Researcher: The target is a glutaredoxin domain-containing protein from Debaryomycetaceae, possibly just one domain of it.

Target sequence: MFEWITSWFQAEPVPIEIKTDIDHTVNSNKVVVYSKTYCPYCSSTKSLFENLKVPNVKVVELNLLNKGSLIQRGLYEKTGQNTVPNIFINQKHVGGNSDLQALNAQGKLKQLLE

Starting minibinder: SLSKRERERFTNKYLNKFKRKLGGRFNRFAEQRFYDFMYEMFQEYGGLSEEEFERIIDEAFDLFVRLFKRKYLQ

Co-folded model of the target and the binder:
Amino acid sequence: MFEWITSWFQAEPVPIEIKTDIDHTVNSNKVVVYSKTYCPYCSSTKSLFENLKVPNVKVVELNLLNKGSLIQRGLYEKTGQNTVPNIFINQKHVGGNSDLQALNAQGKLKQLLE
Amino acid sequence: SLSKRERERFTNKYLNKFKRKLGGRFNRFAEQRFYDFMYEMFQEYGGLSEEEFERIIDEAFDLFVRLFKRKYLQ
């Protein structure tokens, strides 16, 4: 019985509580990474922050949260990005792993982390 | 229950099937939804034998692909 599959393709409104939670998390943490534990791009993002020794990176593992799918839909409404990792630094939407890696390669990431 | 190597084999097998069914329309979002599908398959059915799991995932995968195409790809 695969009702969980069919539920993925039914649209439902993103509750205001979810939007408020996203705003709170982004506003309360210098670095936020919305992530999934099984995503290699998420692992690459985490490794970059670890290598740069960035403290207190807030990682939200969406696949471990009951409301993770709603949060991801809320992130899409907020940012236009429907993939993980979904990265915020100093309340600014950075994008995904490729965006983060590009900023680092350009020498702009450390400045953004200030 | 499924071993780590069996899970990797199933994941690779069905990822390749998904890529073939979508062709040039396969993208990063489709890939991530596929990994979401496999994660839930292993959470729900990873305790079964390899033979039992293979029978179930064939049916589940066909449904997943059909609904994905209907929702996102027309």
């Amino acid at each position: 019985m695969f009702e969980w599959i069919t539920s993925w393709f039914q649209a439902e409104p993103v509750p205001i509580e979810i939007k408020t939670d996203i705003d709170h998390t982004v506003n309360s943490n210098k670095v936020v990474v919305y992530s999934k534990t099984y995503c290699p791009y998420c692992s690459s993002t985490k490794s970059l922050f670890e290598n740069l020794k960035v403290p207190n990176v807030k990682v939200v593992e969406l696949n471990l949260l009951n409301k993770g799918s709603l949060i991801q839909r809320g992130l899409y409404e907020k940012t236009g990005q429907n993939t993980v990792p979904n990265i915020f630094i100093n309340q600014k939407h950075v994008g995904g792993n490729s965006d983060l890696q590009a900023l680092n390669a350009q020498g702009k990431l450390k400045q953004l982390l200030e | 229950s499924l071993s780590k190597r069996e899970r990797e084999r199933f994941t690779n097998k069905y990822l390749n099937k998904f890529k073939r069914k979508l062709g040039g329309r396969f993208n990063r979002f489709a890939e991530q939804r596929f990994y979401d599908f496999m994660y839930e398959m292993f959470q729900e059915y990873g305790g079964l034998s390899e033979e039992e799991f293979e029978r179930i995932i064939d049916e589940a995968f066909d449904l997943f692909v059909r609904l994905f195409k209907r929702k996102y790809l027309q």

Where is the site?

Modeller: The binder's second and third helices cover the target's greasy Phe2, Trp4, Ile5, Trp8 and Phe9, with the second reaching Lys36, Tyr38, Tyr41, Asn63 and the loop around Thr83. Structures and outcomes here are computed predictions, with nothing measured. Every swap is in the binder, and each mutant is compared with the parent, the best design so far.

Researcher: What about arginine 28 to glutamate and arginine 33 to methionine? Arg28 touches target Tyr41; Arg33 touches target Trp8, near Lys36.

Modeller: Predicted binding is improved, making this the parent. Glu28 adds target Thr83 and Met33 adds Phe9. Removing a positive charge near Lys36 plausibly helps, though neither swap is isolated.

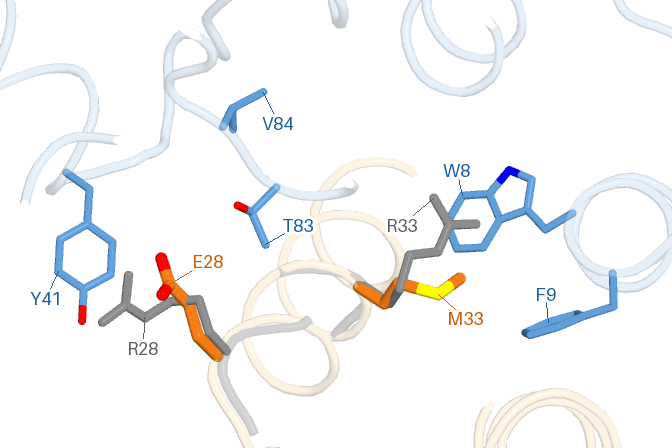
Arginine 28 to glutamate and arginine 33 to methionine near target Trp8, Phe9 and Tyr41, with old side chains gray, new ones orange and target residues blue. In every panel, a dashed line is a polar contact in that particular model; the text goes by what most predictions agree on, which may be fewer bonds.

Researcher: Phenylalanine 37 to leucine, glutamate 40 to arginine and arginine 66 to glutamate? Phe37 touches target Trp4, Ile5 and Trp8, Glu40 both tryptophans, and Arg66 nothing consistently.

Modeller: Predicted binding is essentially unchanged, so the parent stays. Leu37 keeps those partners, suggesting a ring is unnecessary; Arg40 keeps only Trp4.

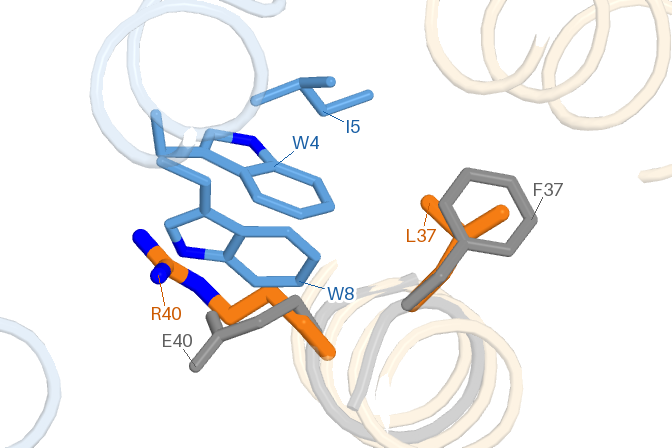
Phenylalanine 37 to leucine and glutamate 40 to arginine beside target Trp4, Ile5 and Trp8.

Researcher: Aspartate 36 to asparagine and isoleucine 56 to leucine? Asp36 touches target Trp8, salt-bridges Lys36 and hydrogen-bonds Tyr38; Ile56 meets target Phe2.

Modeller: Predicted binding is sharply reduced. Leu56 still meets Phe2, and Asn36 keeps the hydrogen bond but, being neutral, loses the salt bridge, the likelier cause.

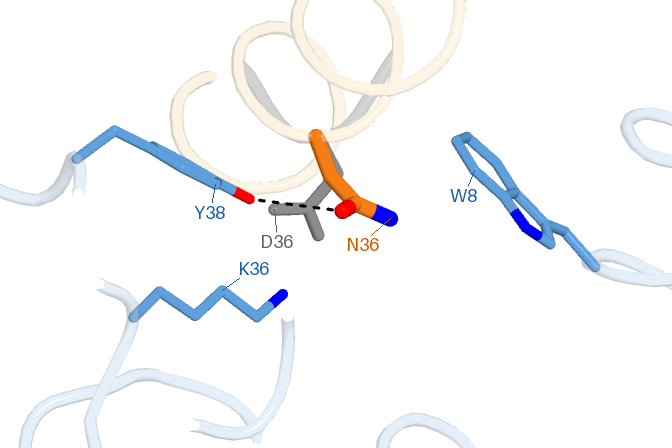
Aspartate 36 to asparagine near target Trp8, Lys36 and Tyr38.

Researcher: Methionine 33 to phenylalanine, phenylalanine 37 to methionine, glutamate 40 to leucine and isoleucine 56 to glutamine? All currently touch the target's greasy stretch.

Modeller: This mutant is predicted to weaken binding. Met37 loses target Ile5 and polar Gln56 only grazes Phe2, so poorer hydrophobic coverage may be responsible.

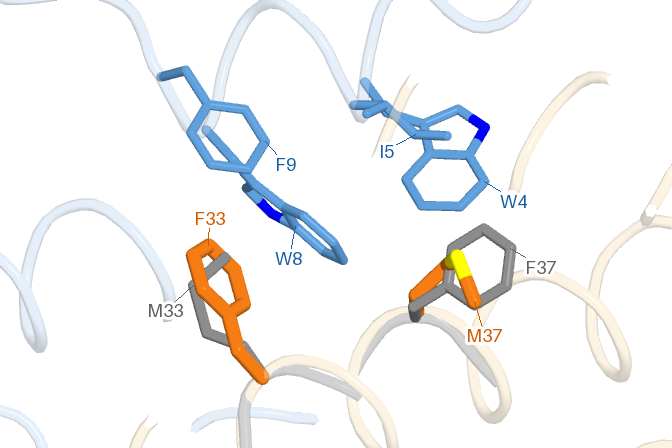
Phenylalanine 37 to methionine and methionine 33 to phenylalanine against target Trp4, Ile5, Trp8 and Phe9.

Researcher: Aspartate 36 to methionine and tyrosine 39 to phenylalanine? Asp36 pairs with target Lys36; Tyr39 touches target Tyr38 and Asn63.

Modeller: They are predicted to diminish binding greatly. Met36 retains only target Trp8, and Phe39 loses Asn63. Both remove polar groups this patch seems to want.

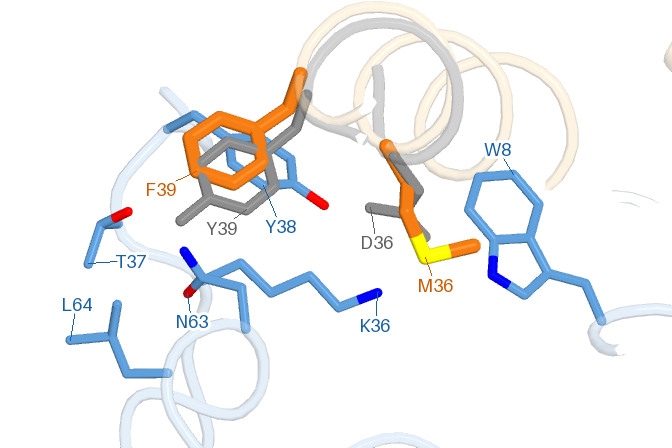
Aspartate 36 to methionine and tyrosine 39 to phenylalanine near target Lys36, Tyr38 and Asn63.

Researcher: Threonine 11 to lysine, phenylalanine 37 to leucine, glutamate 40 to arginine and isoleucine 57 to leucine? Only Phe37 and Glu40 steadily touch the target, around Trp4 and Trp8.

Modeller: The set is predicted to boost binding and becomes the parent. Leu37 and Arg40 behave as in the earlier neutral mutant, while Lys11 and Leu57 stay off the interface. Contacts don't explain the gain.

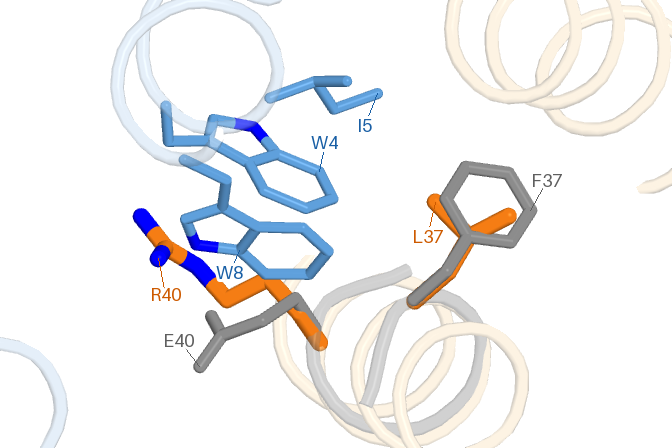
Phenylalanine 37 to leucine and glutamate 40 to arginine by target Trp4, Ile5 and Trp8.

Researcher: Leucine 37 to phenylalanine, methionine 41 to alanine, arginine 66 to glutamate and arginine 70 to lysine? Leu37 covers target Trp4, Ile5 and Trp8, Met41 touches Trp4, and neither arginine makes steady contact.

Modeller: Predicted binding is reduced. Phe37 and Ala41 keep their partners, but alanine offers less surface, and binder Phe64 loses Trp8. Looser packing may be why.

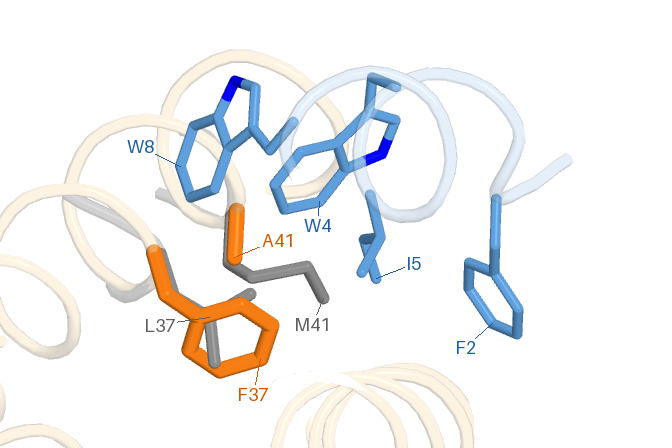
Leucine 37 to phenylalanine and methionine 41 to alanine near target Phe2, Trp4 and Trp8.

Researcher: Methionine 33 to tyrosine, tyrosine 35 to tryptophan, methionine 41 to serine and leucine 63 to phenylalanine? Their target partners are, respectively, Trp8 and Phe9; Tyr38; Trp4; and Phe2 and Ile5.

Modeller: Predicted binding is much reduced. The larger rings find no new partners, and Ser41 hardly reaches Trp4. Crowding and lost hydrophobic contact could both contribute.

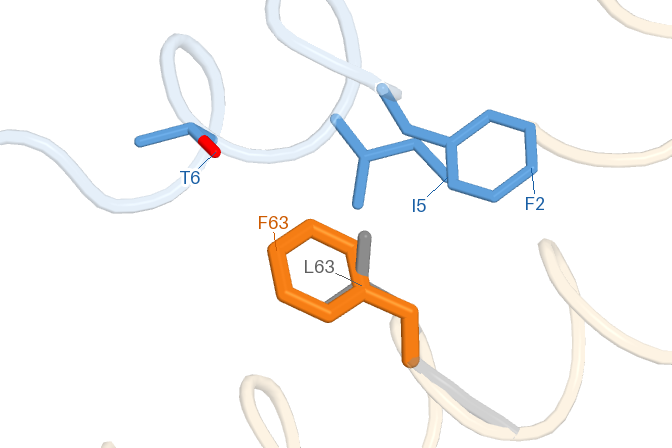
Leucine 63 to phenylalanine beside target Phe2, Ile5 and Thr6.

Researcher: Lysine 4 to arginine and arginine 66 to glutamate, neither steadily touching the target?

Modeller: Predicted binding is about the same, and the parent stays. Both remain off the interface.

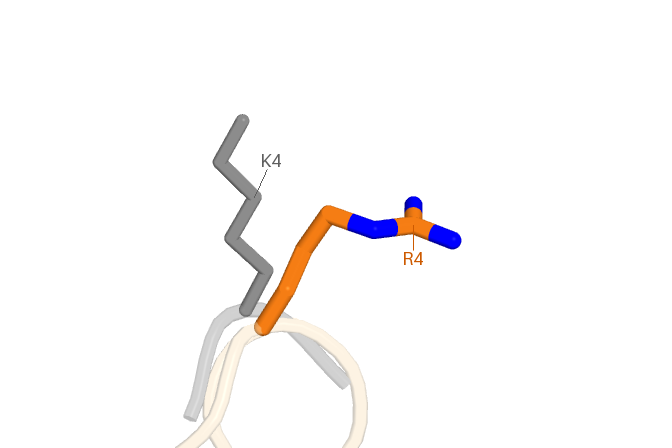
Lysine 4 to arginine, with no target residue close enough to draw.

Researcher: Tyrosine 39 to phenylalanine, methionine 41 to alanine and arginine 66 to glutamate? Tyr39 now hydrogen-bonds target Asn63, Met41 touches target Trp4, and Arg66 lacks a steady partner.

Modeller: This is predicted to weaken binding. Phe39 lacks the hydroxyl for Asn63, and Ala41 only brushes Trp4; either loss could matter.

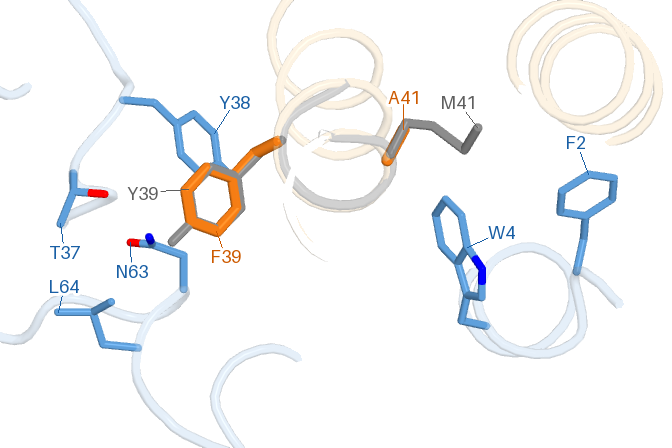
Tyrosine 39 to phenylalanine and methionine 41 to alanine near target Trp4, Tyr38 and Asn63.

Researcher: Lysine 4 to arginine, aspartate 36 to glutamate, leucine 37 to phenylalanine and tyrosine 39 to aspartate? Lys4 is off the interface; the others hold target Lys36, Tyr38, Asn63 and the greasy stretch.

Modeller: Predicted binding is greatly reduced. Glu36 loses the salt bridge and hydrogen bond, Phe37 loses target Ile5, and Asp39 has no steady contact. Losing the polar anchors probably matters.

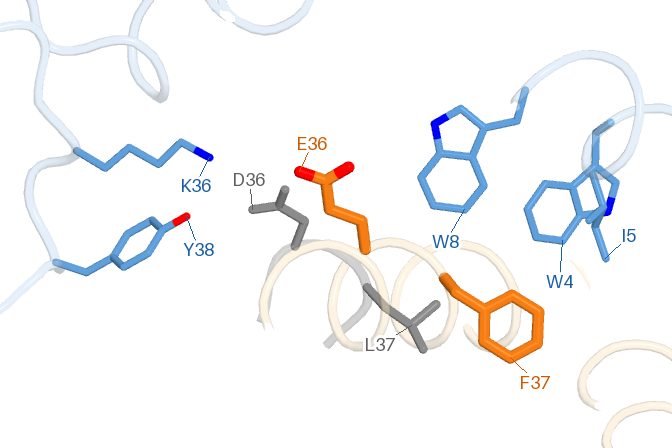
Leucine 37 to phenylalanine and aspartate 36 to glutamate near target Ile5, Trp8, Lys36 and Tyr38.

Researcher: Glutamate 28 to arginine, methionine 33 to arginine and leucine 37 to phenylalanine? Glu28 touches target Tyr41 and Thr83; the others flank target Trp8.

Modeller: These reversions are predicted to diminish binding severely. The binder shifts, neither arginine holds a contact, and binder Gln32 loses its hydrogen bond to target Val84's backbone. Positive charge seems unwelcome here.

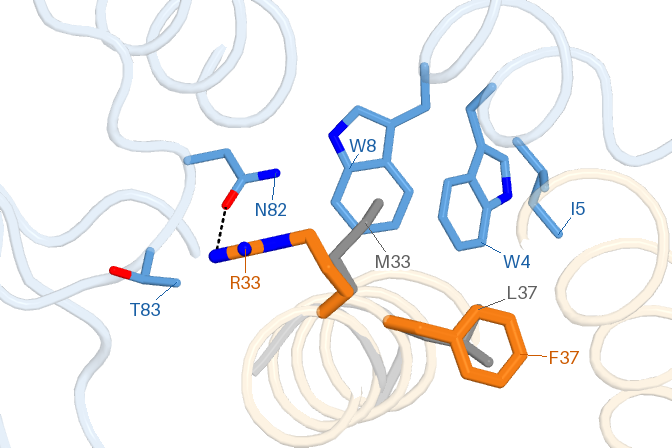
Leucine 37 to phenylalanine and methionine 33 to arginine near target Trp4, Trp8 and Asn82, with the old binder overlaid on the new pose.

Researcher: Aspartate 36 to glutamate, phenylalanine 64 to methionine, leucine 67 to phenylalanine and lysine 71 to leucine? Asp36 pairs with target Lys36, the rest touch target Phe9, and Phe64 also meets Trp8.

Modeller: Predicted binding is steeply reduced, although Glu36 keeps the salt bridge this time. Met64 trades Trp8 and Phe9 for target Trp4 and Ile5, suggesting disrupted aromatic packing.

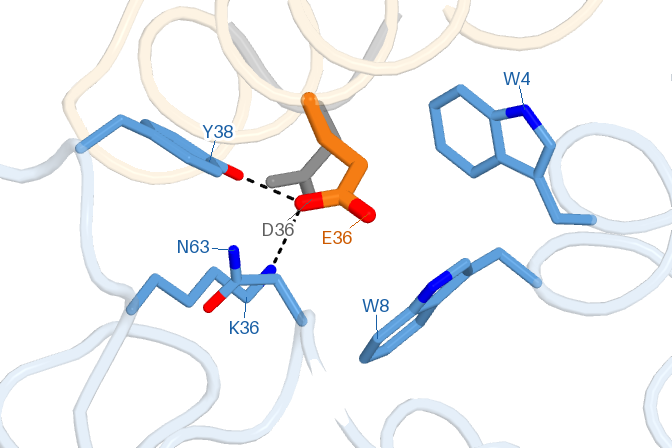
Aspartate 36 to glutamate near target Trp4, Lys36 and Tyr38.

Researcher: Glutamine 32 to threonine, isoleucine 56 to serine, glutamate 59 to serine and leucine 63 to tyrosine? Gln32 hydrogen-bonds target Val84's backbone; the others surround target Phe2.

Modeller: Predicted binding is reduced. Tyr63 gains a hydrogen bond to target Thr6, but shorter Thr32 loses the backbone bond and Ser56 scarcely reaches Phe2, which may outweigh it.

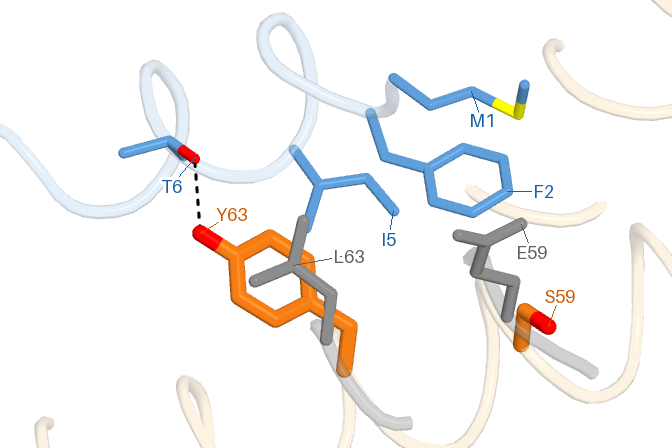
Leucine 63 to tyrosine and glutamate 59 to serine near target Phe2, Ile5 and Thr6.

Researcher: Methionine 33 to phenylalanine, methionine 41 to phenylalanine and phenylalanine 64 to valine? Met33 and Phe64 touch target Trp8 and Phe9; Met41 touches target Trp4.

Modeller: The mutant is predicted to weaken binding substantially. Phe41 adds target Ile5, but Val64 reaches only Ile5, again suggesting that position 64 needs its ring.

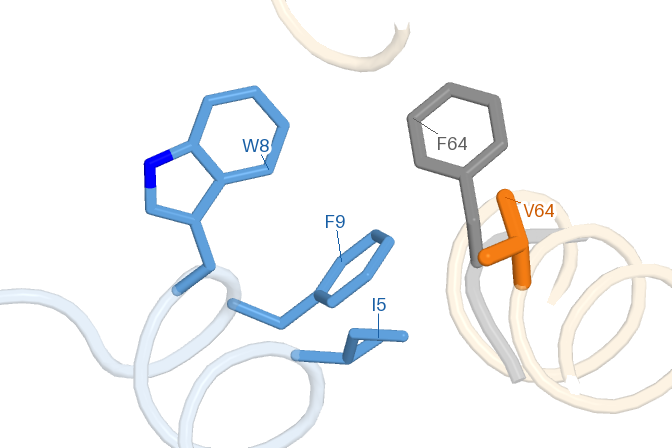
Phenylalanine 64 to valine near target Ile5, Trp8 and Phe9.

Researcher: Tyrosine 35 to aspartate and leucine 67 to tyrosine? Tyr35 touches target Tyr38; Leu67 touches target Thr6 and Phe9.

Modeller: Predicted binding is effectively unchanged, so neither is adopted. Both keep their partners, and these positions look tolerant.

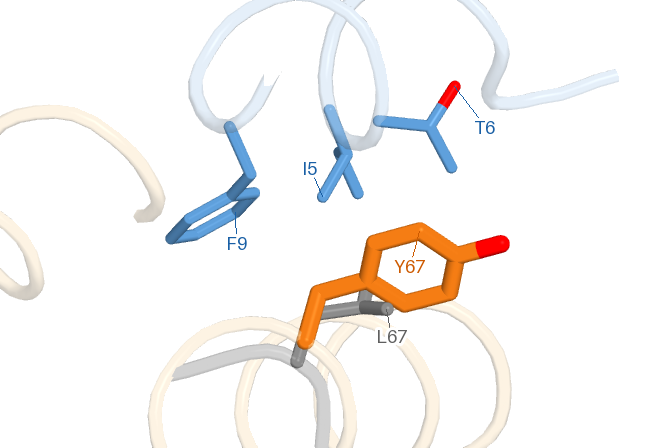
Leucine 67 to tyrosine beside target Ile5, Thr6 and Phe9.

Researcher: Lysine 4 to arginine, arginine 40 to glutamine and phenylalanine 42 to leucine? Only Arg40 has a steady partner, target Trp4.

Modeller: They are predicted to strengthen binding, giving a new parent. Gln40 keeps Trp4, while binder Glu31 gains a hydrogen bond to target Tyr41 and binder Tyr35 reaches target Pro40. Subtle reseating may help, but no single swap earns the credit.

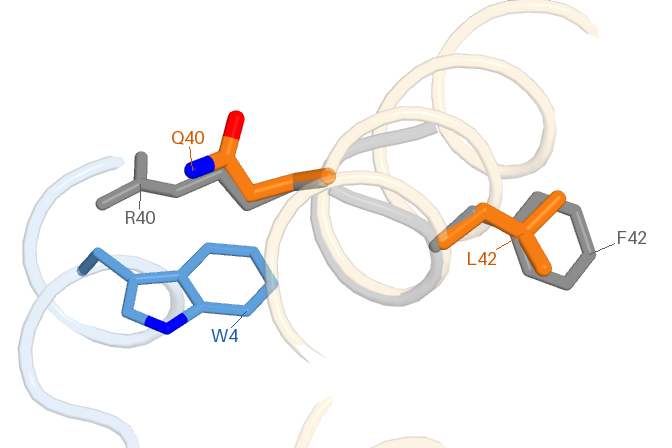
Arginine 40 to glutamine and phenylalanine 42 to leucine, with target Trp4.

Researcher: Aspartate 36 to leucine, tyrosine 39 to phenylalanine, methionine 41 to phenylalanine and glutamate 44 to aspartate? Asp36 bonds to target Lys36 and Tyr38, Tyr39 to Asn63, and Glu44 to Trp4; Met41 touches target Phe2 and Trp4.

Modeller: Predicted binding is drastically reduced. Phe41 keeps its partners, but all those polar bonds vanish, probably explaining the drop.

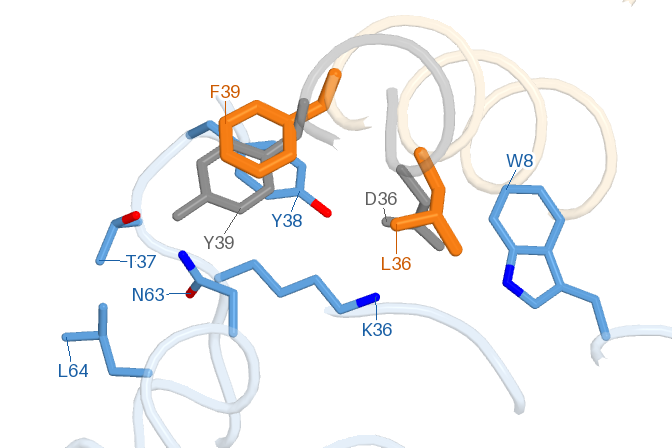
Aspartate 36 to leucine and tyrosine 39 to phenylalanine near target Lys36, Tyr38 and Asn63.

Researcher: Glutamate 28 to tyrosine, alanine 60 to valine and leucine 63 to tyrosine? Glu28 touches target Tyr41; the others touch target Phe2, Leu63 also meeting Ile5.

Modeller: This is predicted to diminish binding markedly. Tyr28 gains a hydrogen bond to target Val84's backbone, but binder Glu31 loses Tyr41 and Tyr63 leaves Phe2. Extra bulk may disturb the fit.

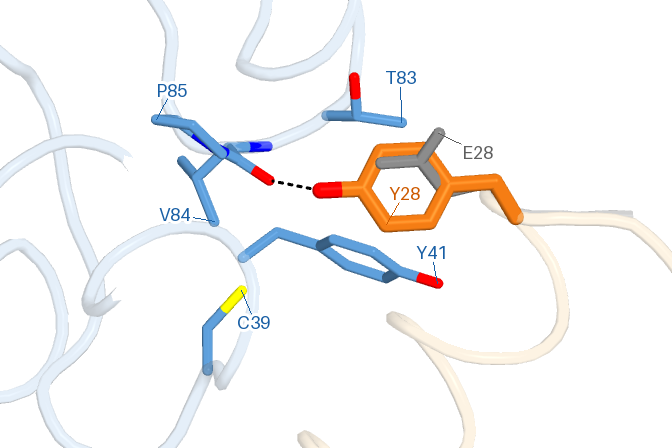
Glutamate 28 to tyrosine near target Tyr41, Thr83 and Val84.

Researcher: Which design is best overall?

Modeller: The current parent, confidently modelled and predicted to bind far better than the start. It carries Arg4, Lys11, Glu28, Met33, Leu37, Gln40, Leu42 and Leu57.

Final sequence: SLSRRERERFKNKYLNKFKRKLGGRFNEFAEQMFYDLMYQMLQEYGGLSEEEFERILDEAFDLFVRLFKRKYLQ

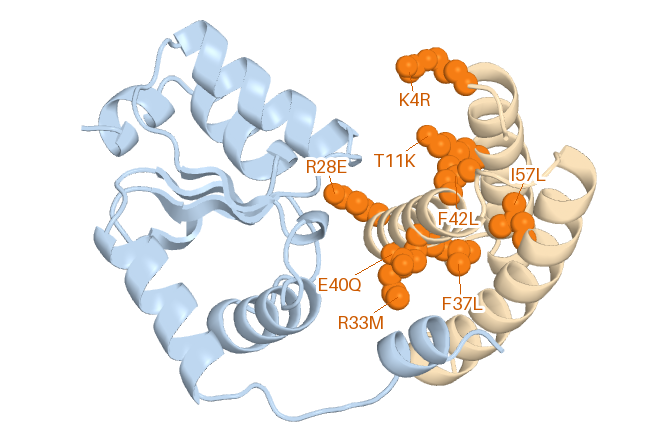
The final complex, target pale blue and binder pale orange, with side chains differing from the start as orange spheres.

Researcher: What does this target want?

Modeller: The predictions favor hydrophobic cover over target Phe2, Trp4, Ile5, Trp8 and Phe9, supplied by binder Met33, Leu37, Met41, Ile56, Leu63 and aromatic Phe64. They also favor polar anchors: a short acid, Asp36, for target Lys36 and Tyr38, Tyr39's hydroxyl for target Asn63, and Gln32's reach to target Val84's backbone. Binder positions 35 and 67 seem flexible.

Since the swaps come in groups, individual roles are inferred. Still, the predictions argue against replacing binder Asp36, restoring arginines at 28 and 33, shrinking 41 or 64, placing polar residues at 56, or adding rings at 63.